The target is a DNA-binding MarR family transcriptional regulator from Actinomycetes.

Target sequence: MRTEHDEVASRVLPLALNRVAARLNTETGQALAGTGLTLDQWRVLDVLATTEGLAMSEIAAAAVITGPTLTRAVDRLVDRAYIYRNLDHTDRRRVLVRLSERGAEVHRELASRVADALAASLRRLDAAEAAQLRMLLDRLAGG

Starting minibinder: PFFTEKQIRALNDEELLREARSYRDEKPKEIREDPDLSEEQVAEYLKIAHSNYNNMKYELEKRGVPVD

Folding the sequences together gives this model.
Amino acid sequence: MRTEHDEVASRVLPLALNRVAARLNTETGQALAGTGLTLDQWRVLDVLATTEGLAMSEIAAAAVITGPTLTRAVDRLVDRAYIYRNLDHTDRRRVLVRLSERGAEVHRELASRVADALAASLRRLDAAEAAQLRMLLDRLAGG
Amino acid sequence: PFFTEKQIRALNDEELLREARSYRDEKPKEIREDPDLSEEQVAEYLKIAHSNYNNMKYELEKRGVPVD
């Protein structure tokens, strides 16, 4: 049974979230200008930067990139030696994608640049508001 | 059969050049002809070999050693 709150939220919230995501994506893409990296390629690097390696399905979920688009992004990053594929040492039937040493260097340099580019947008919320928003978004995503 | 990034960095110039050329020219044939690999495994192993070659090539470039 749906309430009036549920009906209003269903009309307003998806568009509002989409507008914010689109703005942040545009700003990230602008920060990447001249680097030769697409937004999707950046997201793959960023997801891998905090891991010891992920299977393609795990990257797809974390970066929110569809399969064929992810395959192309990964292949381009492999060609540049920013990431690489290898067998999982604990299960040789699994293939992991890992950030290379060169990829980690590139990620460190660009991470601060992306953060600076997003700073004005993120400063619209104070620290408490940003933490609360993060928690609410995690709950909506099921996590 | 595949190198980690750490193992690649441990090779001297001569060893690294030999392995890079092997991964460019010979390893793909070995993978395709391996009777124990399924078609899916062959495709996946070729991608891993390509990744290894790219990592070896990058390391050689850092050292100023041409692959050709």

All structures and binding outcomes here are computed rather than measured, so experiments might show something different.

## Round 1: Tyr58Gln

Tyr58, in the binder's third helix, rests against the target's Arg102. Does the Tyr58Gln variant bind more tightly than the starting design?

Prediction: No, less tightly. The variant cannot be placed reliably on the target. A broad aromatic ring probably offers the arginine a better surface than a slim, flexible glutamine does.

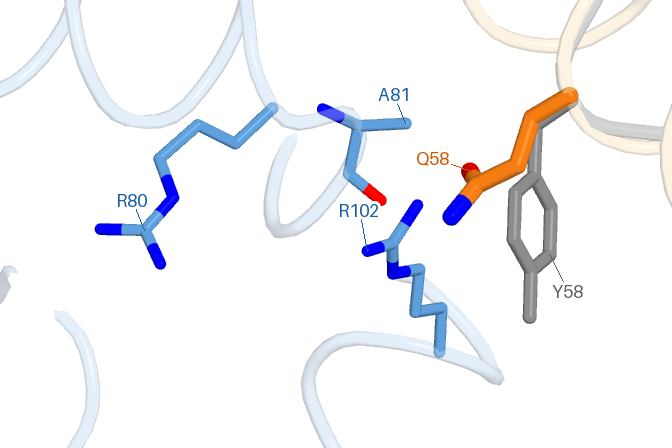
Tyr58Gln laid onto the earlier design's pose, with the old side chain gray, the new one orange and target residues Arg80, Ala81 and Arg102 blue. In every panel, a dashed line is a polar contact in that particular model; a bond that most other predictions lack is treated as absent in the text.

## Round 2: Glu44Tyr + Ser51Tyr

In the same binder helix, Glu44 touches target Val95, while Ser51 lies against target Tyr84 and Arg85 and hydrogen-bonds to the latter's backbone. Does Glu44Tyr + Ser51Tyr hurt binding?

Prediction: Yes, it hurts binding. No dependable bound arrangement emerges. Tyrosine may be too large for the serine's place beside the target strand, though the effects of the two replacements cannot be separated.

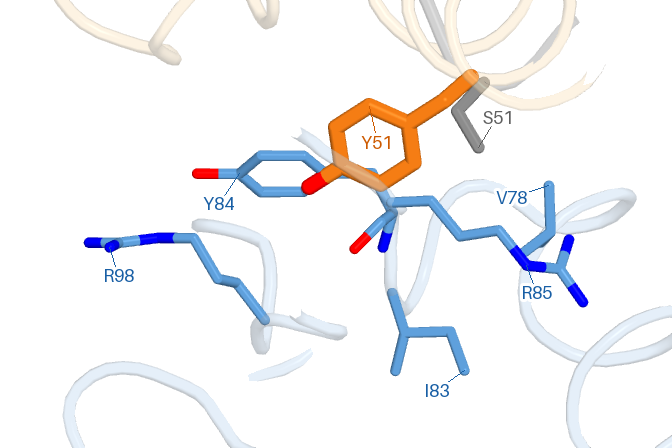
Ser51Tyr overlaid on the earlier pose, with target Val78, Ile83, Tyr84, Arg85 and Arg98.

## Round 3: Ile48Leu

Ile48, in the binder's third helix, nestles among the target's strand residues Arg85, Asn86, Leu87 and Val95. What is the verdict on Ile48Leu: tighter, looser or the same binding?

Prediction: Looser. The binder's position becomes uncertain. Leucine matches isoleucine in size and is also hydrophobic, but branches farther from the backbone, which suggests that this spot is sensitive to shape.

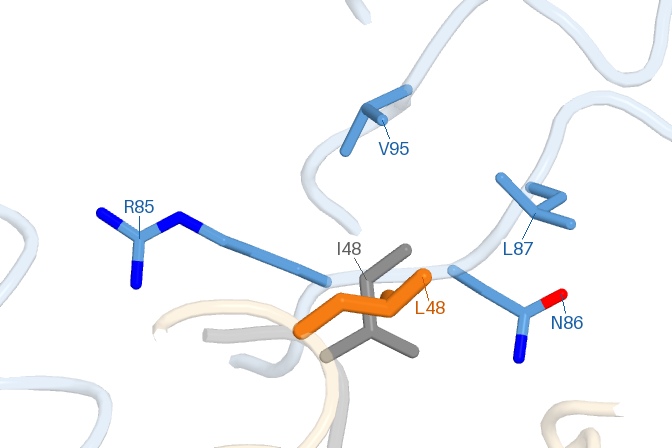
Ile48Leu with target Arg85, Asn86, Leu87 and Val95.

## Round 4: Phe3Tyr

Phe3, in the binder's opening loop, makes a backbone hydrogen bond to target Asn86. Does Phe3Tyr bring about stronger binding than that of the best design so far?

Prediction: No, binding is about the same, and the replacement is not kept. Tyrosine preserves the bond, as expected for a contact made by the main chain. Elsewhere, binder His50 loses its hydrogen bond to target Asp79 at no apparent net cost.

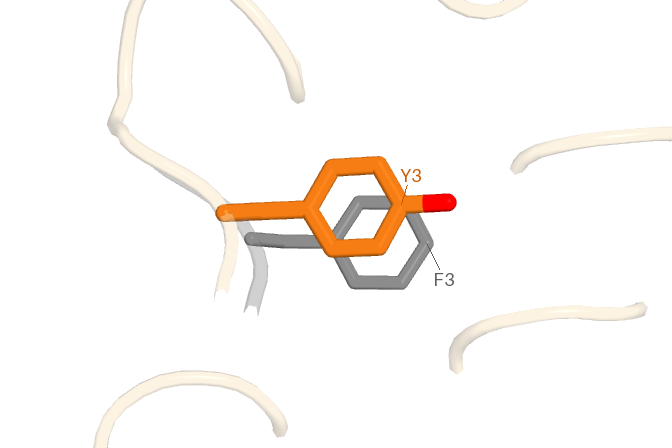
Phe3Tyr, with no target residue near enough to draw.

## Round 5: Phe2Ser

Next door in the binder's loop, Phe2 leans on target Leu87. Is Phe2Ser worth making?

Prediction: Probably not; binding is expected to fall. The variant has no well-defined seat on the target. A small, polar serine presumably cannot cover the leucine as the hydrophobic ring does.

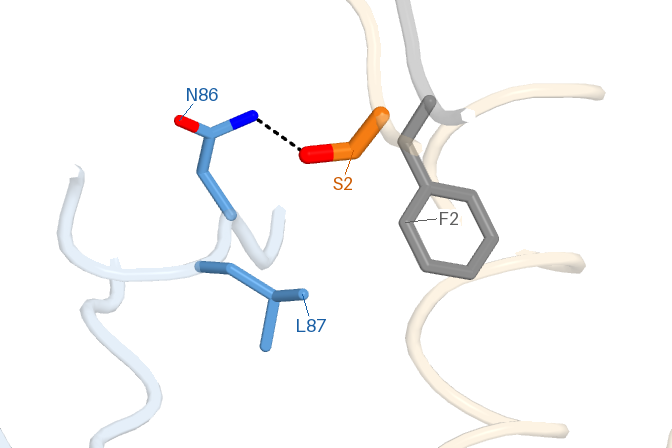
Phe2Ser with target Asn86 and Leu87.

## Round 6: Ser51Gln

Binder Ser51 sits against target Tyr84 and Arg85, hydrogen-bonded to the strand's backbone. Does the Ser51Gln variant bind more tightly than the best design so far?

Prediction: No, less tightly. The complex is too uncertain to show new contacts. Glutamine can also form hydrogen bonds, but is probably too long for so close an approach between helix and strand.

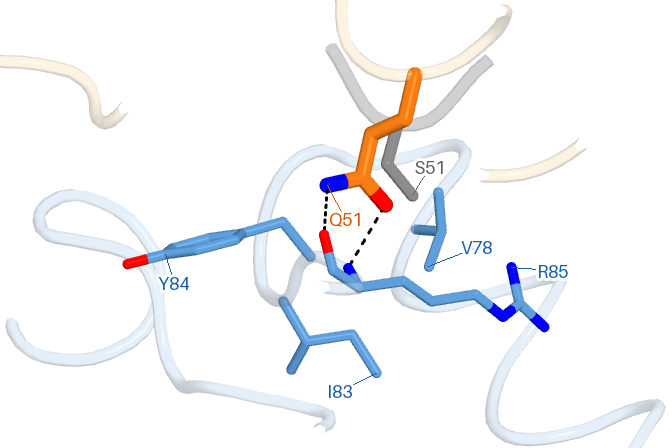
Ser51Gln with target Val78, Ile83, Tyr84 and Arg85.

## Round 7: Gln41Glu

Gln41, early in the binder's third helix, has no consistent contact with the target. Does Gln41Glu hurt binding?

Prediction: No, binding is essentially unchanged, and the glutamine stays. Glutamate finds no lasting partner either, so the added charge probably lies too far from the target to matter.

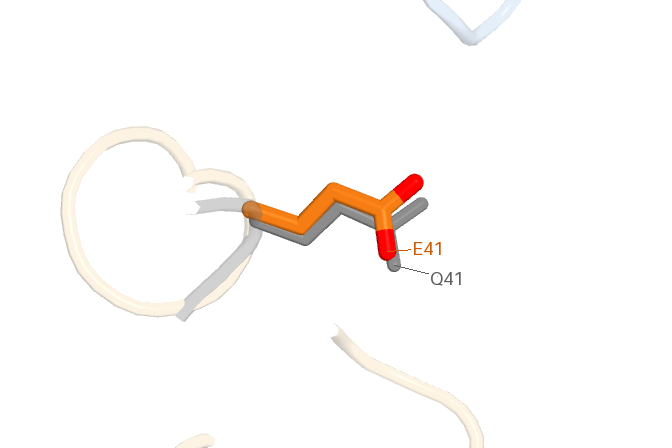
Gln41Glu, with no target residue within drawing range.

## Round 8: Phe3Asp + Lys47Arg

Binder Phe3 bonds through its backbone to target Asn86, and Lys47, in the binder's third helix, touches target Arg85 despite their shared positive charge. Is binding tighter, looser or the same with Phe3Asp + Lys47Arg?

Prediction: Looser. No convincing placement is found. Arginine would leave the charge repulsion unresolved, and aspartate in place of an aromatic ring may unsettle the loop. Either or both could be responsible.

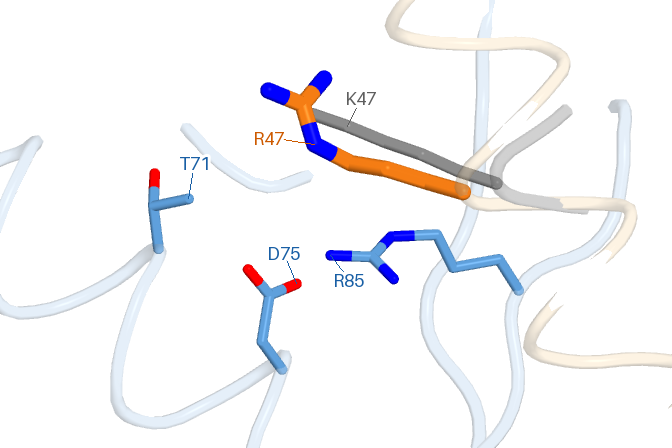
Lys47Arg with target Thr71, Asp75 and Arg85.

## Round 9: Ser51Asn

Binder Ser51 touches target Tyr84 and hydrogen-bonds to the backbone of target Arg85. Does Ser51Asn, with an amide side chain shorter than glutamine's, bring about stronger binding?

Prediction: No, binding weakens. Where the variant sits is unclear. Even this modest enlargement may crowd the strand or spoil the geometry of the hydrogen bond.

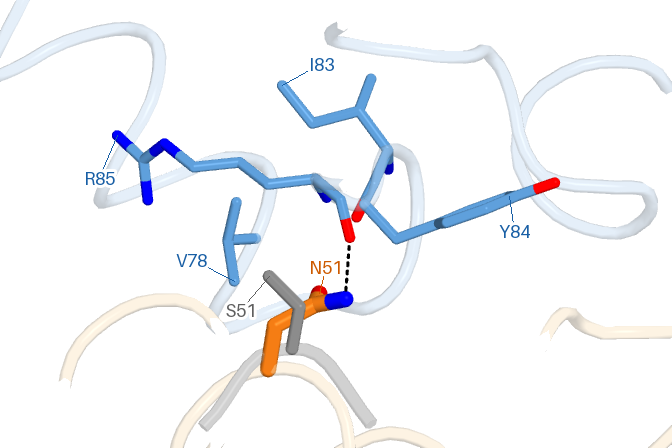
Ser51Asn with target Val78, Ile83, Tyr84 and Arg85.

## Round 10: Thr4His

Thr4, in the binder's opening loop, only grazes target Asn86. Is Thr4His worthwhile?

Prediction: Probably not; a drop in binding is expected. The bound arrangement becomes unreliable, which so faint a contact does not explain. Threonine often caps the start of a helix, so its role may lie in the binder's own structure.

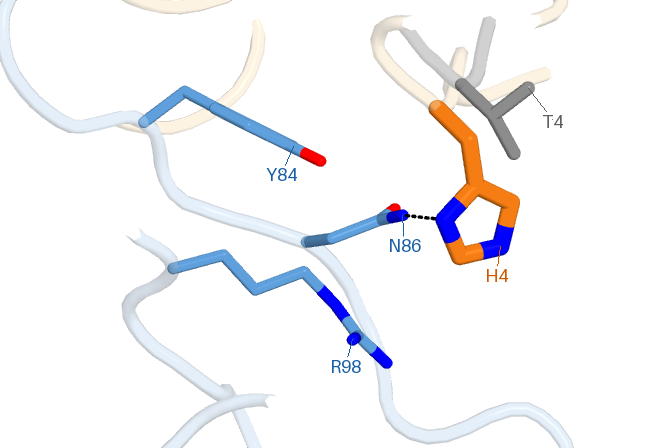
Thr4His with target Tyr84, Asn86 and Arg98.

## Round 11: Arg9Glu

Arg9, in the binder's first helix, forms a salt bridge with target Glu101. Does the Arg9Glu variant bind more tightly than the best design so far?

Prediction: No, less tightly, so the starting design still stands. The variant settles into no clear position. Reversing the charge removes the salt bridge and likely sets two carboxylates repelling each other.

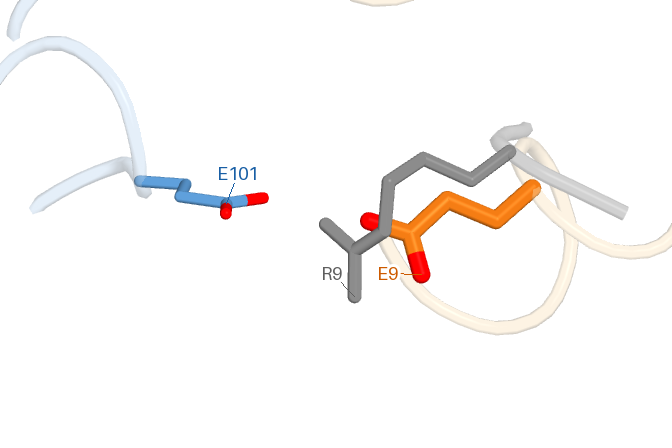
Arg9Glu with target Glu101.

## Round 12: Asn55Val

Asn55, in the binder's third helix, lies against target Tyr84. Does Asn55Val hurt binding?

Prediction: No, it helps greatly, and this variant becomes the best design so far. Valine keeps the contact with Tyr84, and binder Ser51 now also touches target Val78. A compact hydrophobic side chain probably suits the aromatic ring better than an amide, which must give up water on burial, and may let the helix seat more snugly.

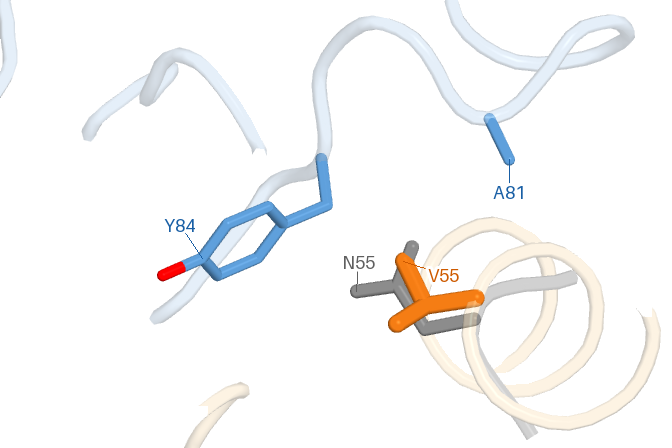
Asn55Val with target Ala81 and Tyr84.

## Round 13: Tyr45Leu

Tyr45, in the binder's third helix, rests on target Leu87. What is the verdict on Tyr45Leu: tighter, looser or the same?

Prediction: Looser, so the tyrosine stays. The new leucine makes no persistent contact with the target, probably because it lacks the ring's reach. Binder Asn52 gains a hydrogen bond to the backbone of target Arg85, but this evidently does not compensate.

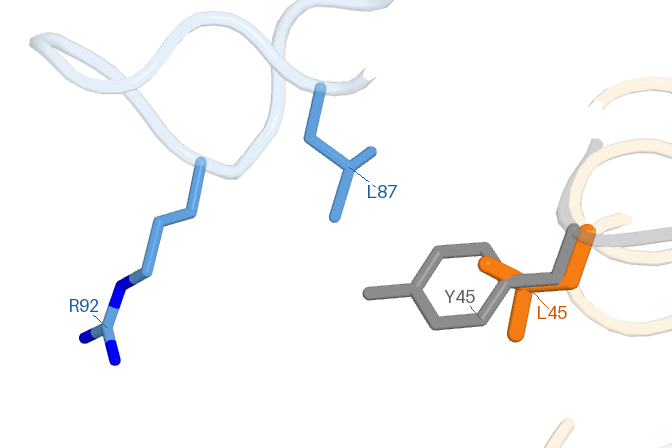
Tyr45Leu with target Leu87 and Arg92.

## Round 14: Arg9Leu + His50Tyr

Binder Arg9 has its salt bridge to target Glu101, while His50, in the binder's third helix, now only brushes target Val78 and Asp79. Does Arg9Leu + His50Tyr bring about stronger binding than that of the best design so far?

Prediction: Yes, stronger binding results, and both replacements are carried forward. Binder Tyr50 lies against target Val78 and hydrogen-bonds to target Asp79. Binder Leu9 touches target Glu101 without a salt bridge, and the negative charge of binder Glu5 is no longer close to that glutamate.

Tyrosine plausibly suits the target helix by offering a ring to the valine and a hydroxyl to the aspartate. Neither replacement is tested alone, however, so the gain belongs to the pair.

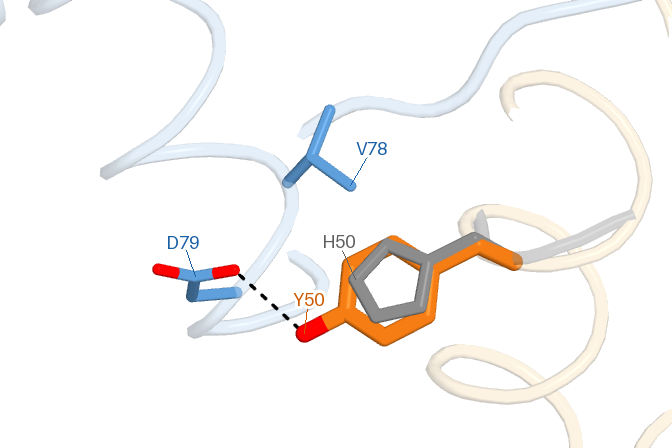
His50Tyr with target Val78 and Asp79.

## Round 15: Asn52Leu

Asn52, in the binder's third helix, makes only glancing contact with target Tyr84, Arg85 and Asn86. Is Asn52Leu worth making?

Prediction: Probably, yes. A gain in binding is expected, and the replacement is kept. Leucine settles against target Tyr84, and binder Asn54 gains a contact with target Ala81. Binder Leu52 and Val55, a helical turn apart, likely form a continuous hydrophobic surface for the tyrosine ring.

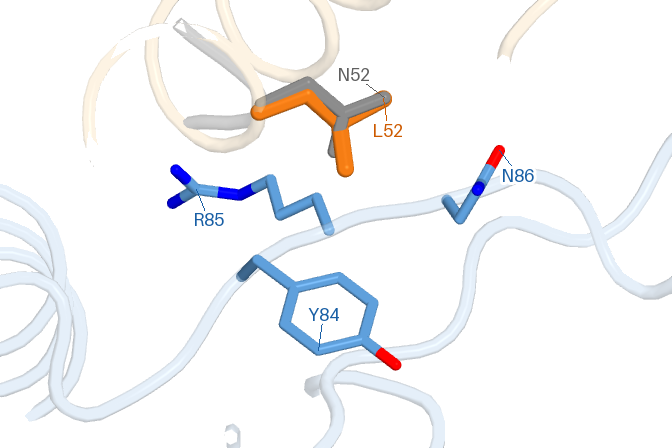
Asn52Leu with target Tyr84, Arg85 and Asn86.

## Round 16: Ser51Ile

Binder Ser51 now touches target Val78 and Tyr84 and still hydrogen-bonds to the backbone of target Arg85. Does the Ser51Ile variant bind more tightly than the best design so far?

Prediction: No, far less tightly, and the serine stays. No trustworthy complex emerges. Despite the hydrophobic neighbors, a branched isoleucine probably does not fit, and its side chain cannot hydrogen-bond. Lack of room would also account for the results with glutamine, asparagine and tyrosine.

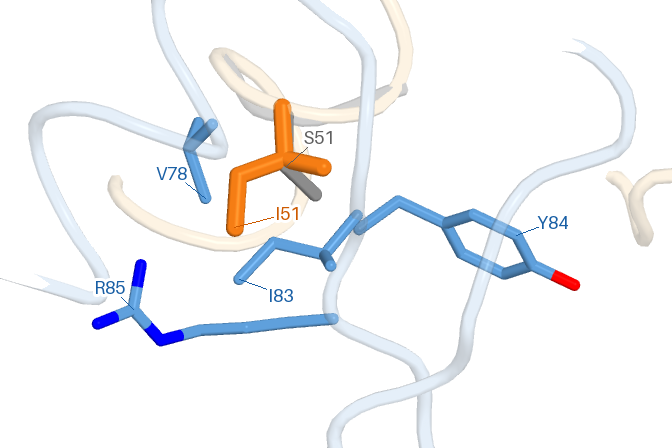
Ser51Ile overlaid on the earlier pose, with target Val78, Ile83, Tyr84 and Arg85.

## The final design

The best design overall is that of round 15, which carries Arg9Leu + His50Tyr + Asn52Leu + Asn55Val. It is predicted to bind far better than the starting design, and its interface is modelled with confidence.

Final sequence: PFFTEKQILALNDEELLREARSYRDEKPKEIREDPDLSEEQVAEYLKIAYSLYNVMKYELEKRGVPVD

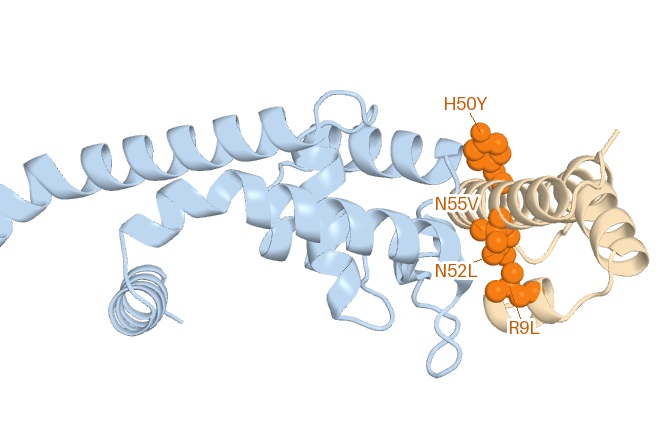
The whole final complex, with the target pale blue, the binder pale orange and the side chains that differ from the start as orange spheres.

## What this target wants

The predictions favor a binder helix laid against the target strand from Tyr84 to Leu87. Hydrophobic side chains are preferred beside target Tyr84: binder Val55 gives the largest predicted gain, and Leu52 adds to it. Around target Leu87, the favored binder residues are the aromatic Phe2 and Tyr45 and the beta-branched Ile48. Binder position 51 does best as a small serine that can hydrogen-bond to the strand's backbone.

Toward the edges, the predictions favor binder Tyr58 against target Arg102 and threonine at binder position 4. Binder Tyr50 and Leu9 are supported as a pair, the first facing target Val78 and Asp79, the second target Glu101. Conservative replacements at binder positions 3 and 41 make little difference.

The changes to avoid, on these predictions, are enlarging Ser51, shifting the branch of Ile48, removing the rings at binder positions 2, 45 and 58, and placing a negative charge at position 9, opposite target Glu101.